# Working through a nanobody interface on a RelE/ParE family toxin

The target is a RelE/ParE family toxin from a Verrucomicrobiota type II toxin-antitoxin system: MSRTLLYHSAIQREIRGILNYYEDISEQLADDFWDELTSAFDYARRFPFLHHFDPSGRRRCNLKRFPYHFLFLVTDLEIKVTVVRHNSRNPDYGALRR

The starting nanobody is: QVQLQESGGGLVQAGGSLRLSCAASGSNVLFGSMGWYRQAPGKQRELVAVIRPTRITYADSVKGRFTISRDNAKNTVYLQMDSLRPEDTAVYYCNAREVGSSDDDYWGQGTQVTVSS

The predicted pose of the binder on its target:
């Protein structure tokens, strides 16, 4: 069963900020982050219930190579990514977005 | 629903310049790439330039003359077209592609660029 991926309006800004950071280091590193992040979005869409819960009660996906994670909501038809943040970011940042 | 609004086309003399813009609107969507394609009469639509989050690709025929850029705050992509030639005459289409959804490409209605000798 294939759910539709949706993104909170803040996600593009959050991703752009992270990509800017990695682009200043190297273009290849930014590419690698983007590739891992988008693959993780698809994996969360395909297998949402294999993802553990963050303390906020949202499902969480940790990237492997990069110190970032995202939170998402699951419904019968949709997966909505609500925040992409650094692992050390205040855990309340973006945690209540719908 | 995603909508793409193009502007900036027109008639220009060879050697002249035009700037195309395309604004994308939509809620809950993340765009991975945005870009421009063109179609001359009797030809297939061909890539002109595409801007991905981390890199830009140009068709060989426009490299060095055209510059694509993106304003992420406005979800707007621009094509600066310099040193225009009659062979650049075509309808130019904006394209945007979603991240992570099915194969949904979005296309603008097209804007005519005509380059006269």

The site combines a target strand around Leu6 and Tyr7 with a helical face carrying Gln12, Arg16, Leu19, Asp31, Trp34 and Thr38. The nanobody's CDR1 and CDR3 meet Tyr7, while CDR2 lies on the helices. Numbering is sequential along each chain, without an antibody scheme, and all substitutions are in the nanobody.

Nothing here is measured: the structures are predicted, and each effect comes from comparing their computed interfaces. The starting design is the first lead.

## 1. Asn28Leu/Pro53Trp/Val99Met

Asn28 (CDR1) hydrogen-bonds to target Tyr7 and Lys80, Pro53 (CDR2) meets Arg16 and Trp34, and Val99 (CDR3) meets Tyr7, Trp34 and Thr38. What this trio does, basically, is sharply reduce predicted binding. No reliable complex emerges, and with all three loops altered, no single substitution can be blamed.

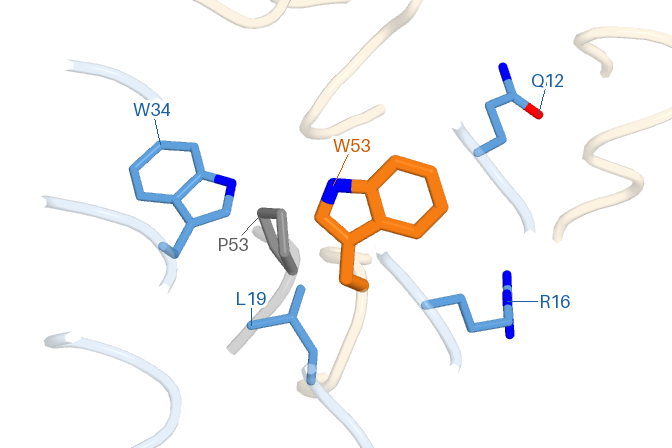
Pro53Trp near target Gln12, Arg16, Leu19 and Trp34, with the old side chain gray, the new one orange and target residues blue. Throughout, dashed lines are the polar contacts of just the one model drawn; the discussion ignores those that don't recur across predictions.

## 2. Leu30Tyr/Phe31His/Ser101Leu

In CDR1, Leu30 rests against target Tyr7, Gln12 and Ile15, and Phe31 grazes Gln12. Ser101 in CDR3 skims Thr4 and Leu5. Predicted target engagement is greatly reduced relative to the current lead. The nanobody has no dependable placement. Tyrosine may be too bulky at 30, but it isn't tested alone.

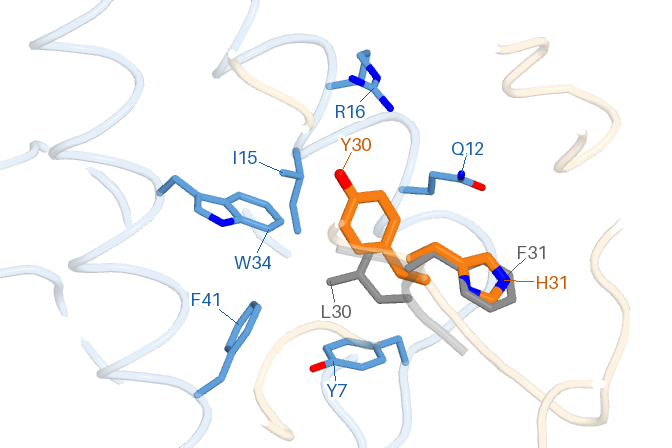
Leu30Tyr/Phe31His near target Tyr7, Gln12, Ile15 and Trp34.

## 3. Leu30Ile

This changes only the leucine lying against target Tyr7, Gln12 and Ile15. Introduce Leu30Ile and what you get is a steep decline in predicted binding. There is no trustworthy pose to explain it. Isoleucine branches closer to the backbone, which this version of the loop may tolerate poorly.

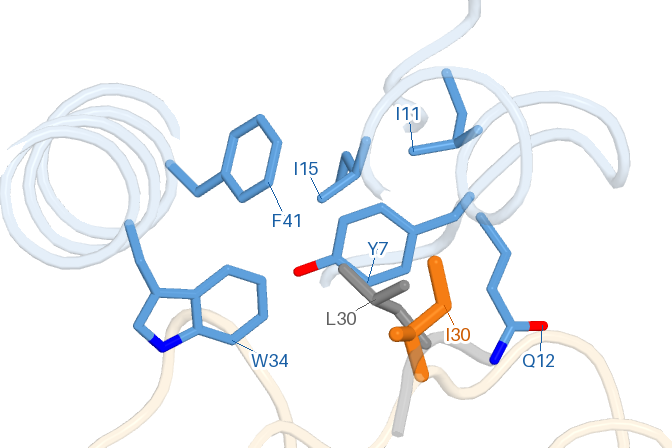
Leu30Ile among target Tyr7, Ile11, Gln12 and Ile15.

## 4. Val29Thr/Leu30Val/Thr54Arg

Val29 brushes target Tyr7 and Gln12, beside Leu30's contacts. Thr54 in CDR2 sits against Leu19, Ala30 and Asp31, hydrogen-bonding to the last. What these substitutions do is cut predicted binding severely. The pose is again unresolved. Shrinking one packing residue while greatly enlarging another could disturb both patches.

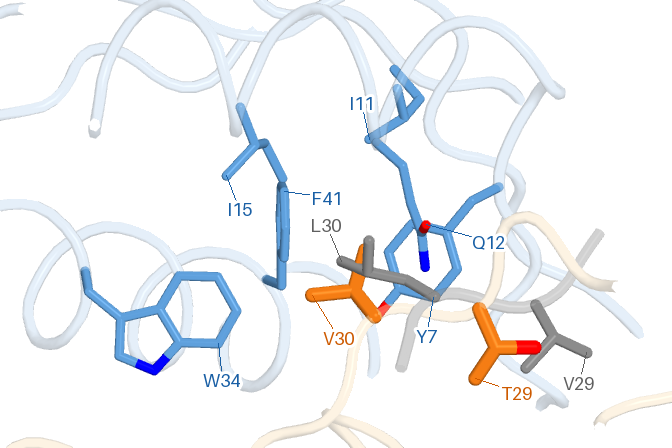
Val29Thr/Leu30Val near target Tyr7, Ile11, Gln12 and Ile15.

## 5. Ser101Tyr

Ser101 makes only glancing contact with target Thr4 and Leu5. The modelled effect on engagement is an improvement, making this the current lead.

Tyr101 hydrogen-bonds to the target's Leu5 backbone and lies against Leu5 and Arg45, probably because it reaches surface that serine cannot. Nanobody Arg52 gains salt bridges to Asp31 and Asp35, and Val99 picks up Phe41. Meanwhile Asn28 loses both hydrogen bonds and Leu30 leaves Ile15.

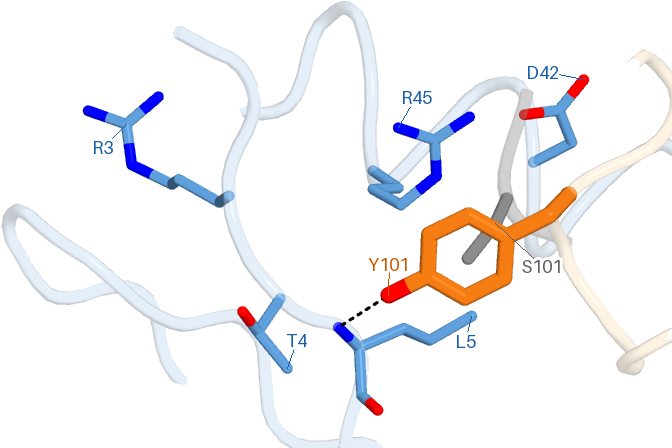
Ser101Tyr near target Thr4, Leu5 and Arg45, with the old binder laid onto the new pose.

## 6. Arg52Leu/Pro53Ser/Tyr101Arg

Arg52 pairs with target Asp31 and Asp35, Pro53 contacts Arg16 and Trp34, and Tyr101 covers Leu5 and Arg45. Make these changes and you get a large drop in predicted binding. No convincing complex forms. Leucine cannot keep the salt bridges, and Arg101 would put positive charge near target Arg45, so either might contribute.

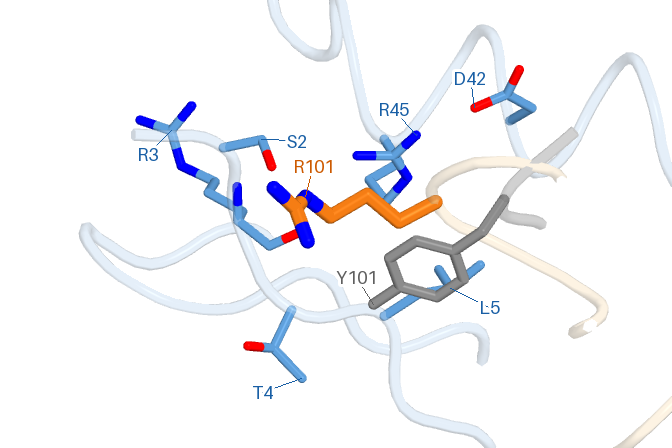
Tyr101Arg near target Leu5, Asp42 and Arg45, with the variant laid onto the earlier design's pose.

## 7. Asn28Gly/Glu98Leu/Tyr101Ser

Asn28 now only grazes target Tyr7, Glu98 in CDR3 has no stable partner, and Tyr101 holds Leu5 and Arg45. What this combination does, basically, is boost predicted binding, and it becomes the current lead.

Gly28 restores the backbone-to-backbone hydrogen bond with Tyr7, perhaps through glycine's extra flexibility. Leu98 and Ser101 make no lasting contact, and nanobody Ser102 loses a hydrogen bond to Asp42. The restored bond is an appealing explanation, but Leu98 could be helping indirectly.

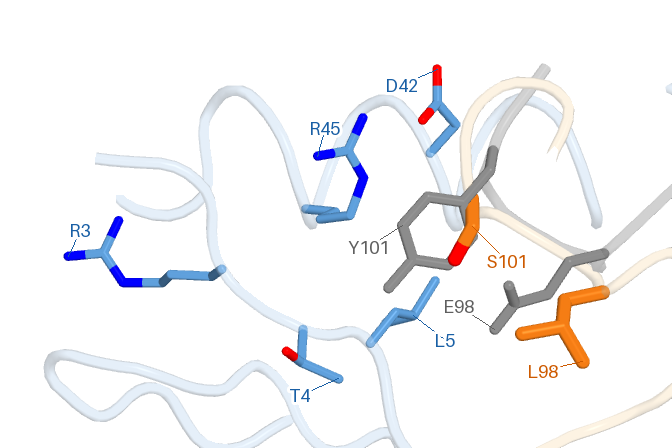
Glu98Leu/Tyr101Ser with target Thr4, Leu5, Asp42 and Arg45.

## 8. Pro53Lys/Thr54Pro/Arg55Ala

In CDR2, Pro53 contacts target Arg16 and Trp34, Thr54 covers Leu19, Ala30 and Asp31, and Arg55 forms a salt bridge with Asp31. Computed engagement falls far below the current lead's.

The nanobody shifts. Lys53 pairs with Asp31, Pro54 moves against Asp35, Ala55 has no steady contact, and Val99 loses Tyr7. One new salt bridge apparently cannot replace the loop's original fit.

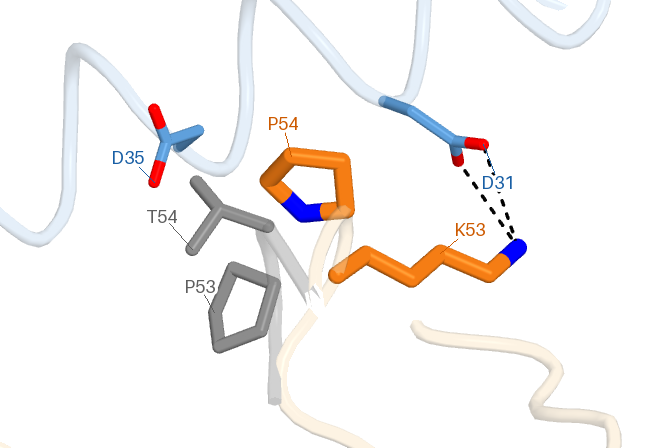
Pro53Lys/Thr54Pro near target Asp31 and Asp35, with the old binder laid onto the new pose.

## 9. Asp105Glu

Asp105 in CDR3 has no consistent contact with the target. Introduce Asp105Glu and you get essentially no shift in predicted binding, so the lead stays. Glu105 is equally uninvolved, as you might expect when the same charge is kept away from the interface.

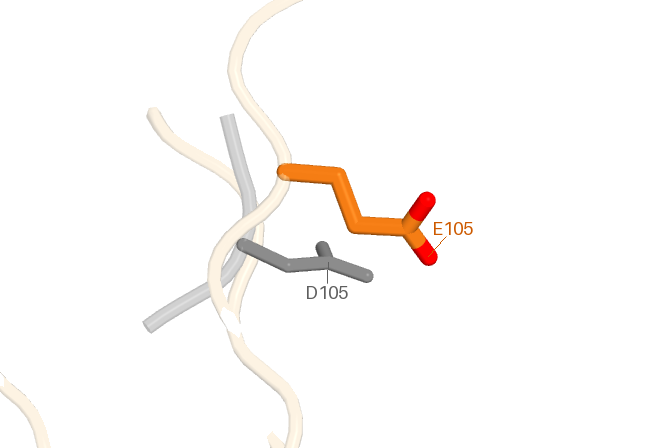
Asp105Glu, with no target residue close enough to draw.

## 10. Val99Phe

Val99 nestles among target Tyr7, Trp34, Thr38 and Phe41, and its backbone hydrogen-bonds to Tyr7. What Val99Phe does is weaken predicted binding drastically. No credible pose remains. Aromatic neighbours might seem to invite another ring, but the space probably suits only something compact.

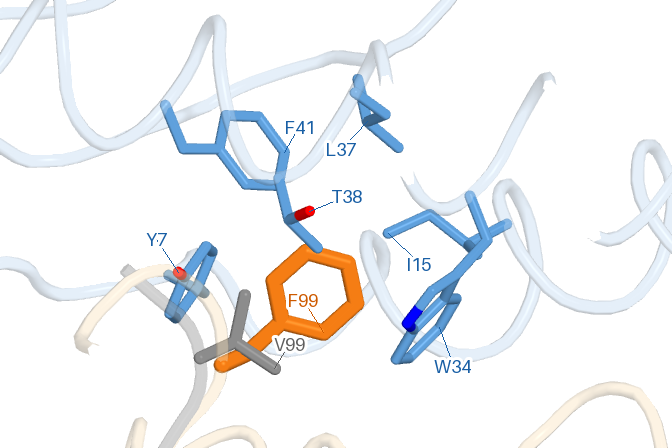
Val99Phe among target Tyr7, Trp34, Thr38 and Phe41.

## 11. Leu30Ile/Ser101Gln/Asp105Glu

Leu30 touches target Tyr7 and Gln12, while Ser101 and Asp105 have no regular partners. Predicted engagement improves over the current lead, and this mutant takes over with all three substitutions.

Ile30 adds target Ile11 to its contacts. Gln101 recovers what tyrosine offered: a hydrogen bond to the Leu5 backbone and packing against Leu5 and Arg45. Glu105 stays clear and was neutral alone, so the gain probably comes from 30, 101 or both. Since Leu30Ile was very costly in mutant 3, its effect evidently depends on the surrounding sequence.

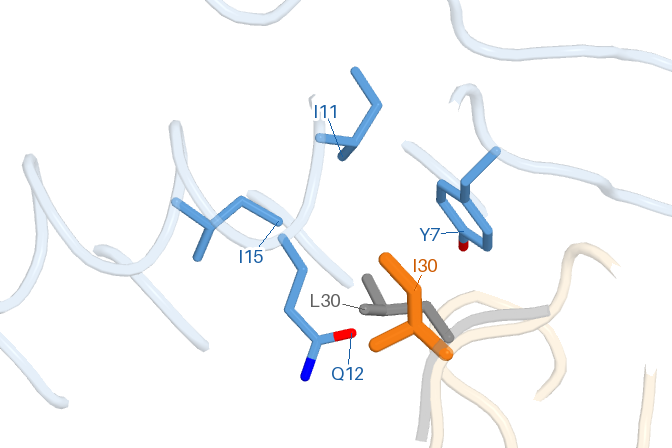
Leu30Ile against target Tyr7, Ile11, Gln12 and Ile15.

## 12. Val29Phe

Val29 lightly touches target Leu5, Leu6 and Tyr7. Put phenylalanine here and you get a decline in predicted binding. The ring does settle against Thr4 and Leu6, so the contacts don't explain the loss.

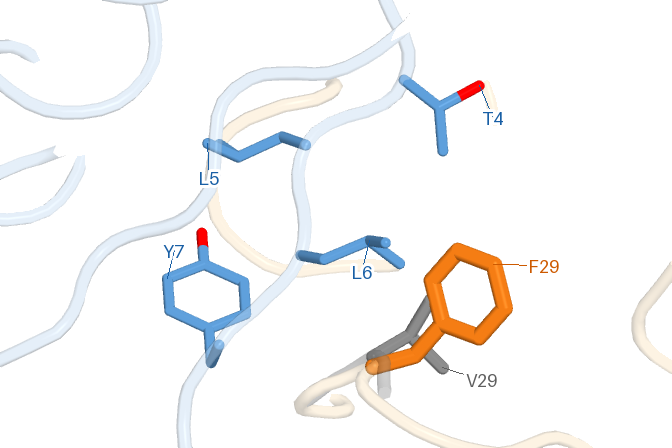
Val29Phe beside target Thr4, Leu5, Leu6 and Tyr7.

## 13. Ile30Leu/Gly32Ser/Asp103Glu

Ile30 contacts target Tyr7, Ile11 and Gln12, Gly32 in CDR1 skims Trp34, and Asp103 in CDR3 has no steady partner. What this set does, basically, is reduce predicted binding.

Leu30 trades Ile11 for Ile15, while Ser32 and Glu103 add nothing. Nanobody Arg52 loses its Asp35 salt bridge and Gln101 stops packing against Leu5. Those losses may matter, though their cause isn't isolated.

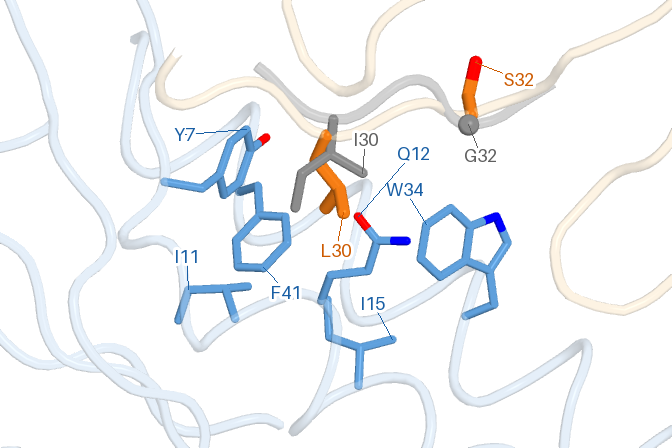
Ile30Leu/Gly32Ser near target Tyr7, Ile11, Ile15 and Trp34.

## 14. Pro53Lys/Gly100Ile/Gln101Thr

Pro53 meets target Arg16 and Trp34. Gly100 in CDR3 lies near Leu5, Tyr7, Thr38, Phe41, Asp42 and Arg45, and Gln101 bonds to Leu5. Modelled engagement is much reduced against the current lead.

In a shifted pose, Lys53 forms salt bridges with Glu23, Glu27 and Asp31. However, Ile100 and Thr101 make no stable contact, and Gly28 loses its Tyr7 bond. The new charge pairs seem insufficient to offset letting go of the strand.

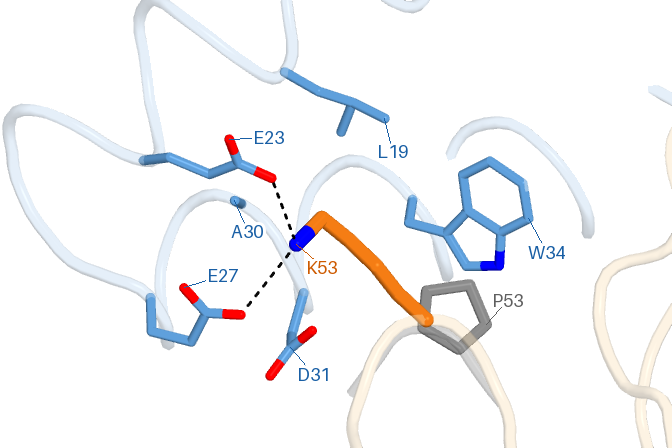
Pro53Lys near target Glu23, Glu27, Asp31 and Trp34, with the old binder laid onto the new pose.

## 15. Val29Ala/Gly32Val/Asp103Tyr

Val29 brushes the target strand, Gly32 grazes Trp34, and Asp103 has no persistent contact. Introduce these three and predicted binding drops steeply.

Ala29 and Tyr103 make no steady contact, and Val32 still only grazes Trp34. Both Gly28 and Val99 lose their hydrogen bonds to target Tyr7, and Ile30 exchanges Ile11 for Trp34. Peripheral residues may be shaping the loops that make the main contacts.

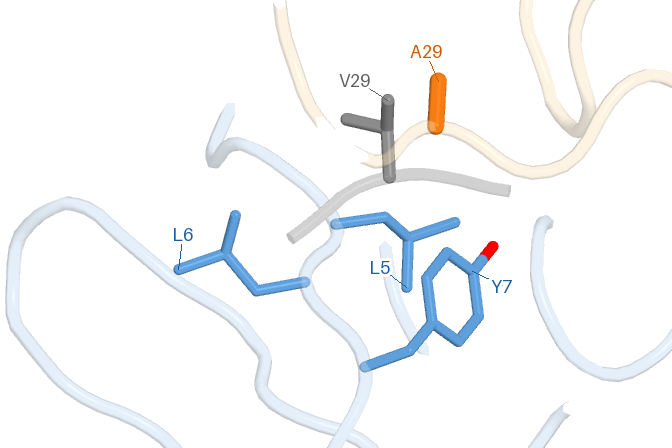
Val29Ala beside target Leu5, Leu6 and Tyr7.

## 16. Ile30Met/Thr54Gln/Val99Thr

Ile30 lies against target Tyr7, Ile11 and Gln12, Thr54 against Leu19, Ala30 and Asp31, and Val99 against Tyr7, Trp34, Thr38 and Phe41. What these substitutions do is lower predicted binding by a wide margin.

Met30 adds Ile15, and Gln54 keeps the Asp31 hydrogen bond but swaps Ala30 for Trp34. Thr99 loses Thr38. Nanobody Arg55 gains a salt bridge to Glu23, while Arg52 loses Asp35. A polar hydroxyl at 99, among aromatic rings, is one plausible cost.

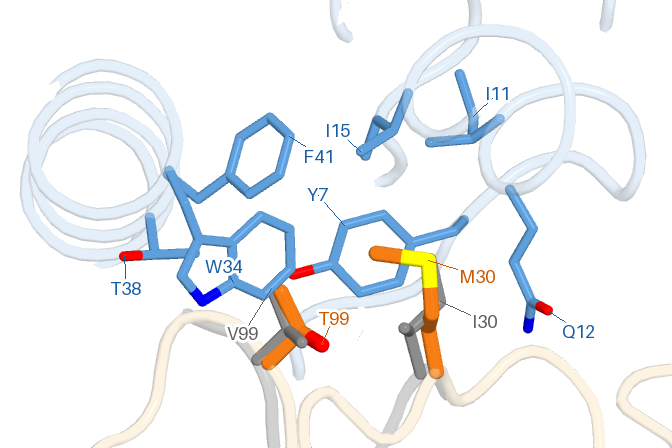
Ile30Met/Val99Thr near target Tyr7, Ile11, Ile15, Trp34 and Phe41.

## 17. Val99Ile/Gln101Ile/Ser102Gly

Val99 sits between the target's aromatics and Thr38, Gln101 hydrogen-bonds to Leu5, and Ser102 skims Asp42. Predicted engagement ends up far below the current lead's.

Ile99 keeps the aromatic contacts but loses Thr38. Ile101 still touches Leu5 and Arg45 without the hydrogen bond, and Gly102 has no firm contact. Hydrophobicity alone seems insufficient here, although the three effects can't be separated.

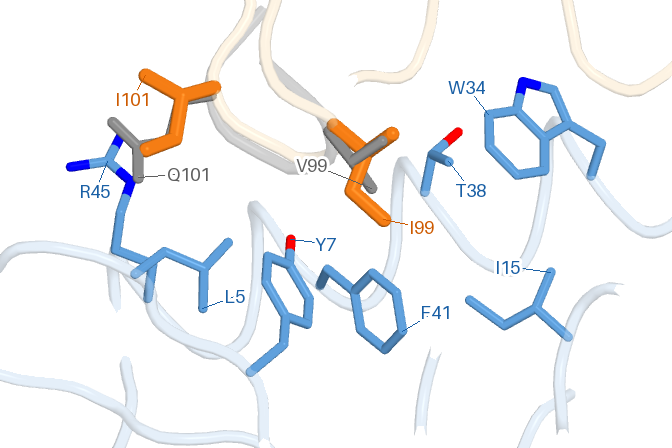
Val99Ile/Gln101Ile near target Leu5, Tyr7, Trp34, Thr38, Phe41 and Arg45.

## 18. Gly100Ser

Gly100 lightly touches the target's strand and the helix from Thr38 to Arg45. Introduce serine and what you get is a large decline in predicted binding.

Ser100 hydrogen-bonds to the target's Thr38 backbone and presses against Phe41 and Asp42, so the contacts alone don't account for this. The loop may need glycine's small size or unusual backbone angles.

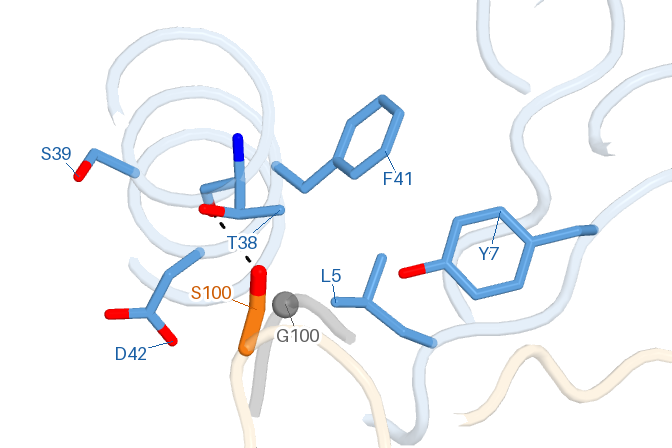
Gly100Ser near target Thr38, Phe41 and Asp42.

## What this target wants

The best design is mutant 11, carrying Asn28Gly/Leu30Ile/Glu98Leu/Ser101Gln/Asp105Glu. Its interface is confidently modelled, and its predicted binding is far better than the starting design's.

Its sequence is: QVQLQESGGGLVQAGGSLRLSCAASGSGVIFGSMGWYRQAPGKQRELVAVIRPTRITYADSVKGRFTISRDNAKNTVYLQMDSLRPEDTAVYYCNARLVGQSDDEYWGQGTQVTVSS

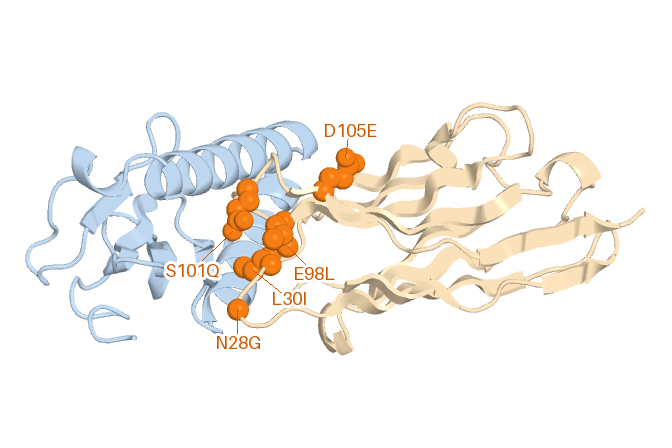
The whole final complex, with the target pale blue, the binder pale orange and side chains that differ from the start as orange spheres.

The predictions favor holding target Tyr7 with backbone hydrogen bonds from nanobody Gly28 and Val99. They favor a compact hydrophobic valine at 99, among Tyr7, Trp34, Thr38 and Phe41, followed by glycine at 100. Position 30 suits an aliphatic side chain, with isoleucine reaching Ile11 in the final sequence. At 101, a long, uncharged hydrogen bonder such as glutamine or tyrosine can reach the Leu5 backbone and Arg45.

On the helices, they favor keeping CDR2 intact: Pro53 against Trp34, Thr54 against Leu19, Ala30 and Asp31, and Arg52 and Arg55 paired with Asp35 and Asp31, respectively. These residues were only changed alongside others, so their individual importance is less certain.

The predictions argue against aromatic bulk at 29 or 99, even a small side chain at 100, and extra salt bridges that come at the expense of the Tyr7 bonds. Added contacts often accompany weaker predicted binding here, so check what each substitution costs elsewhere in the interface.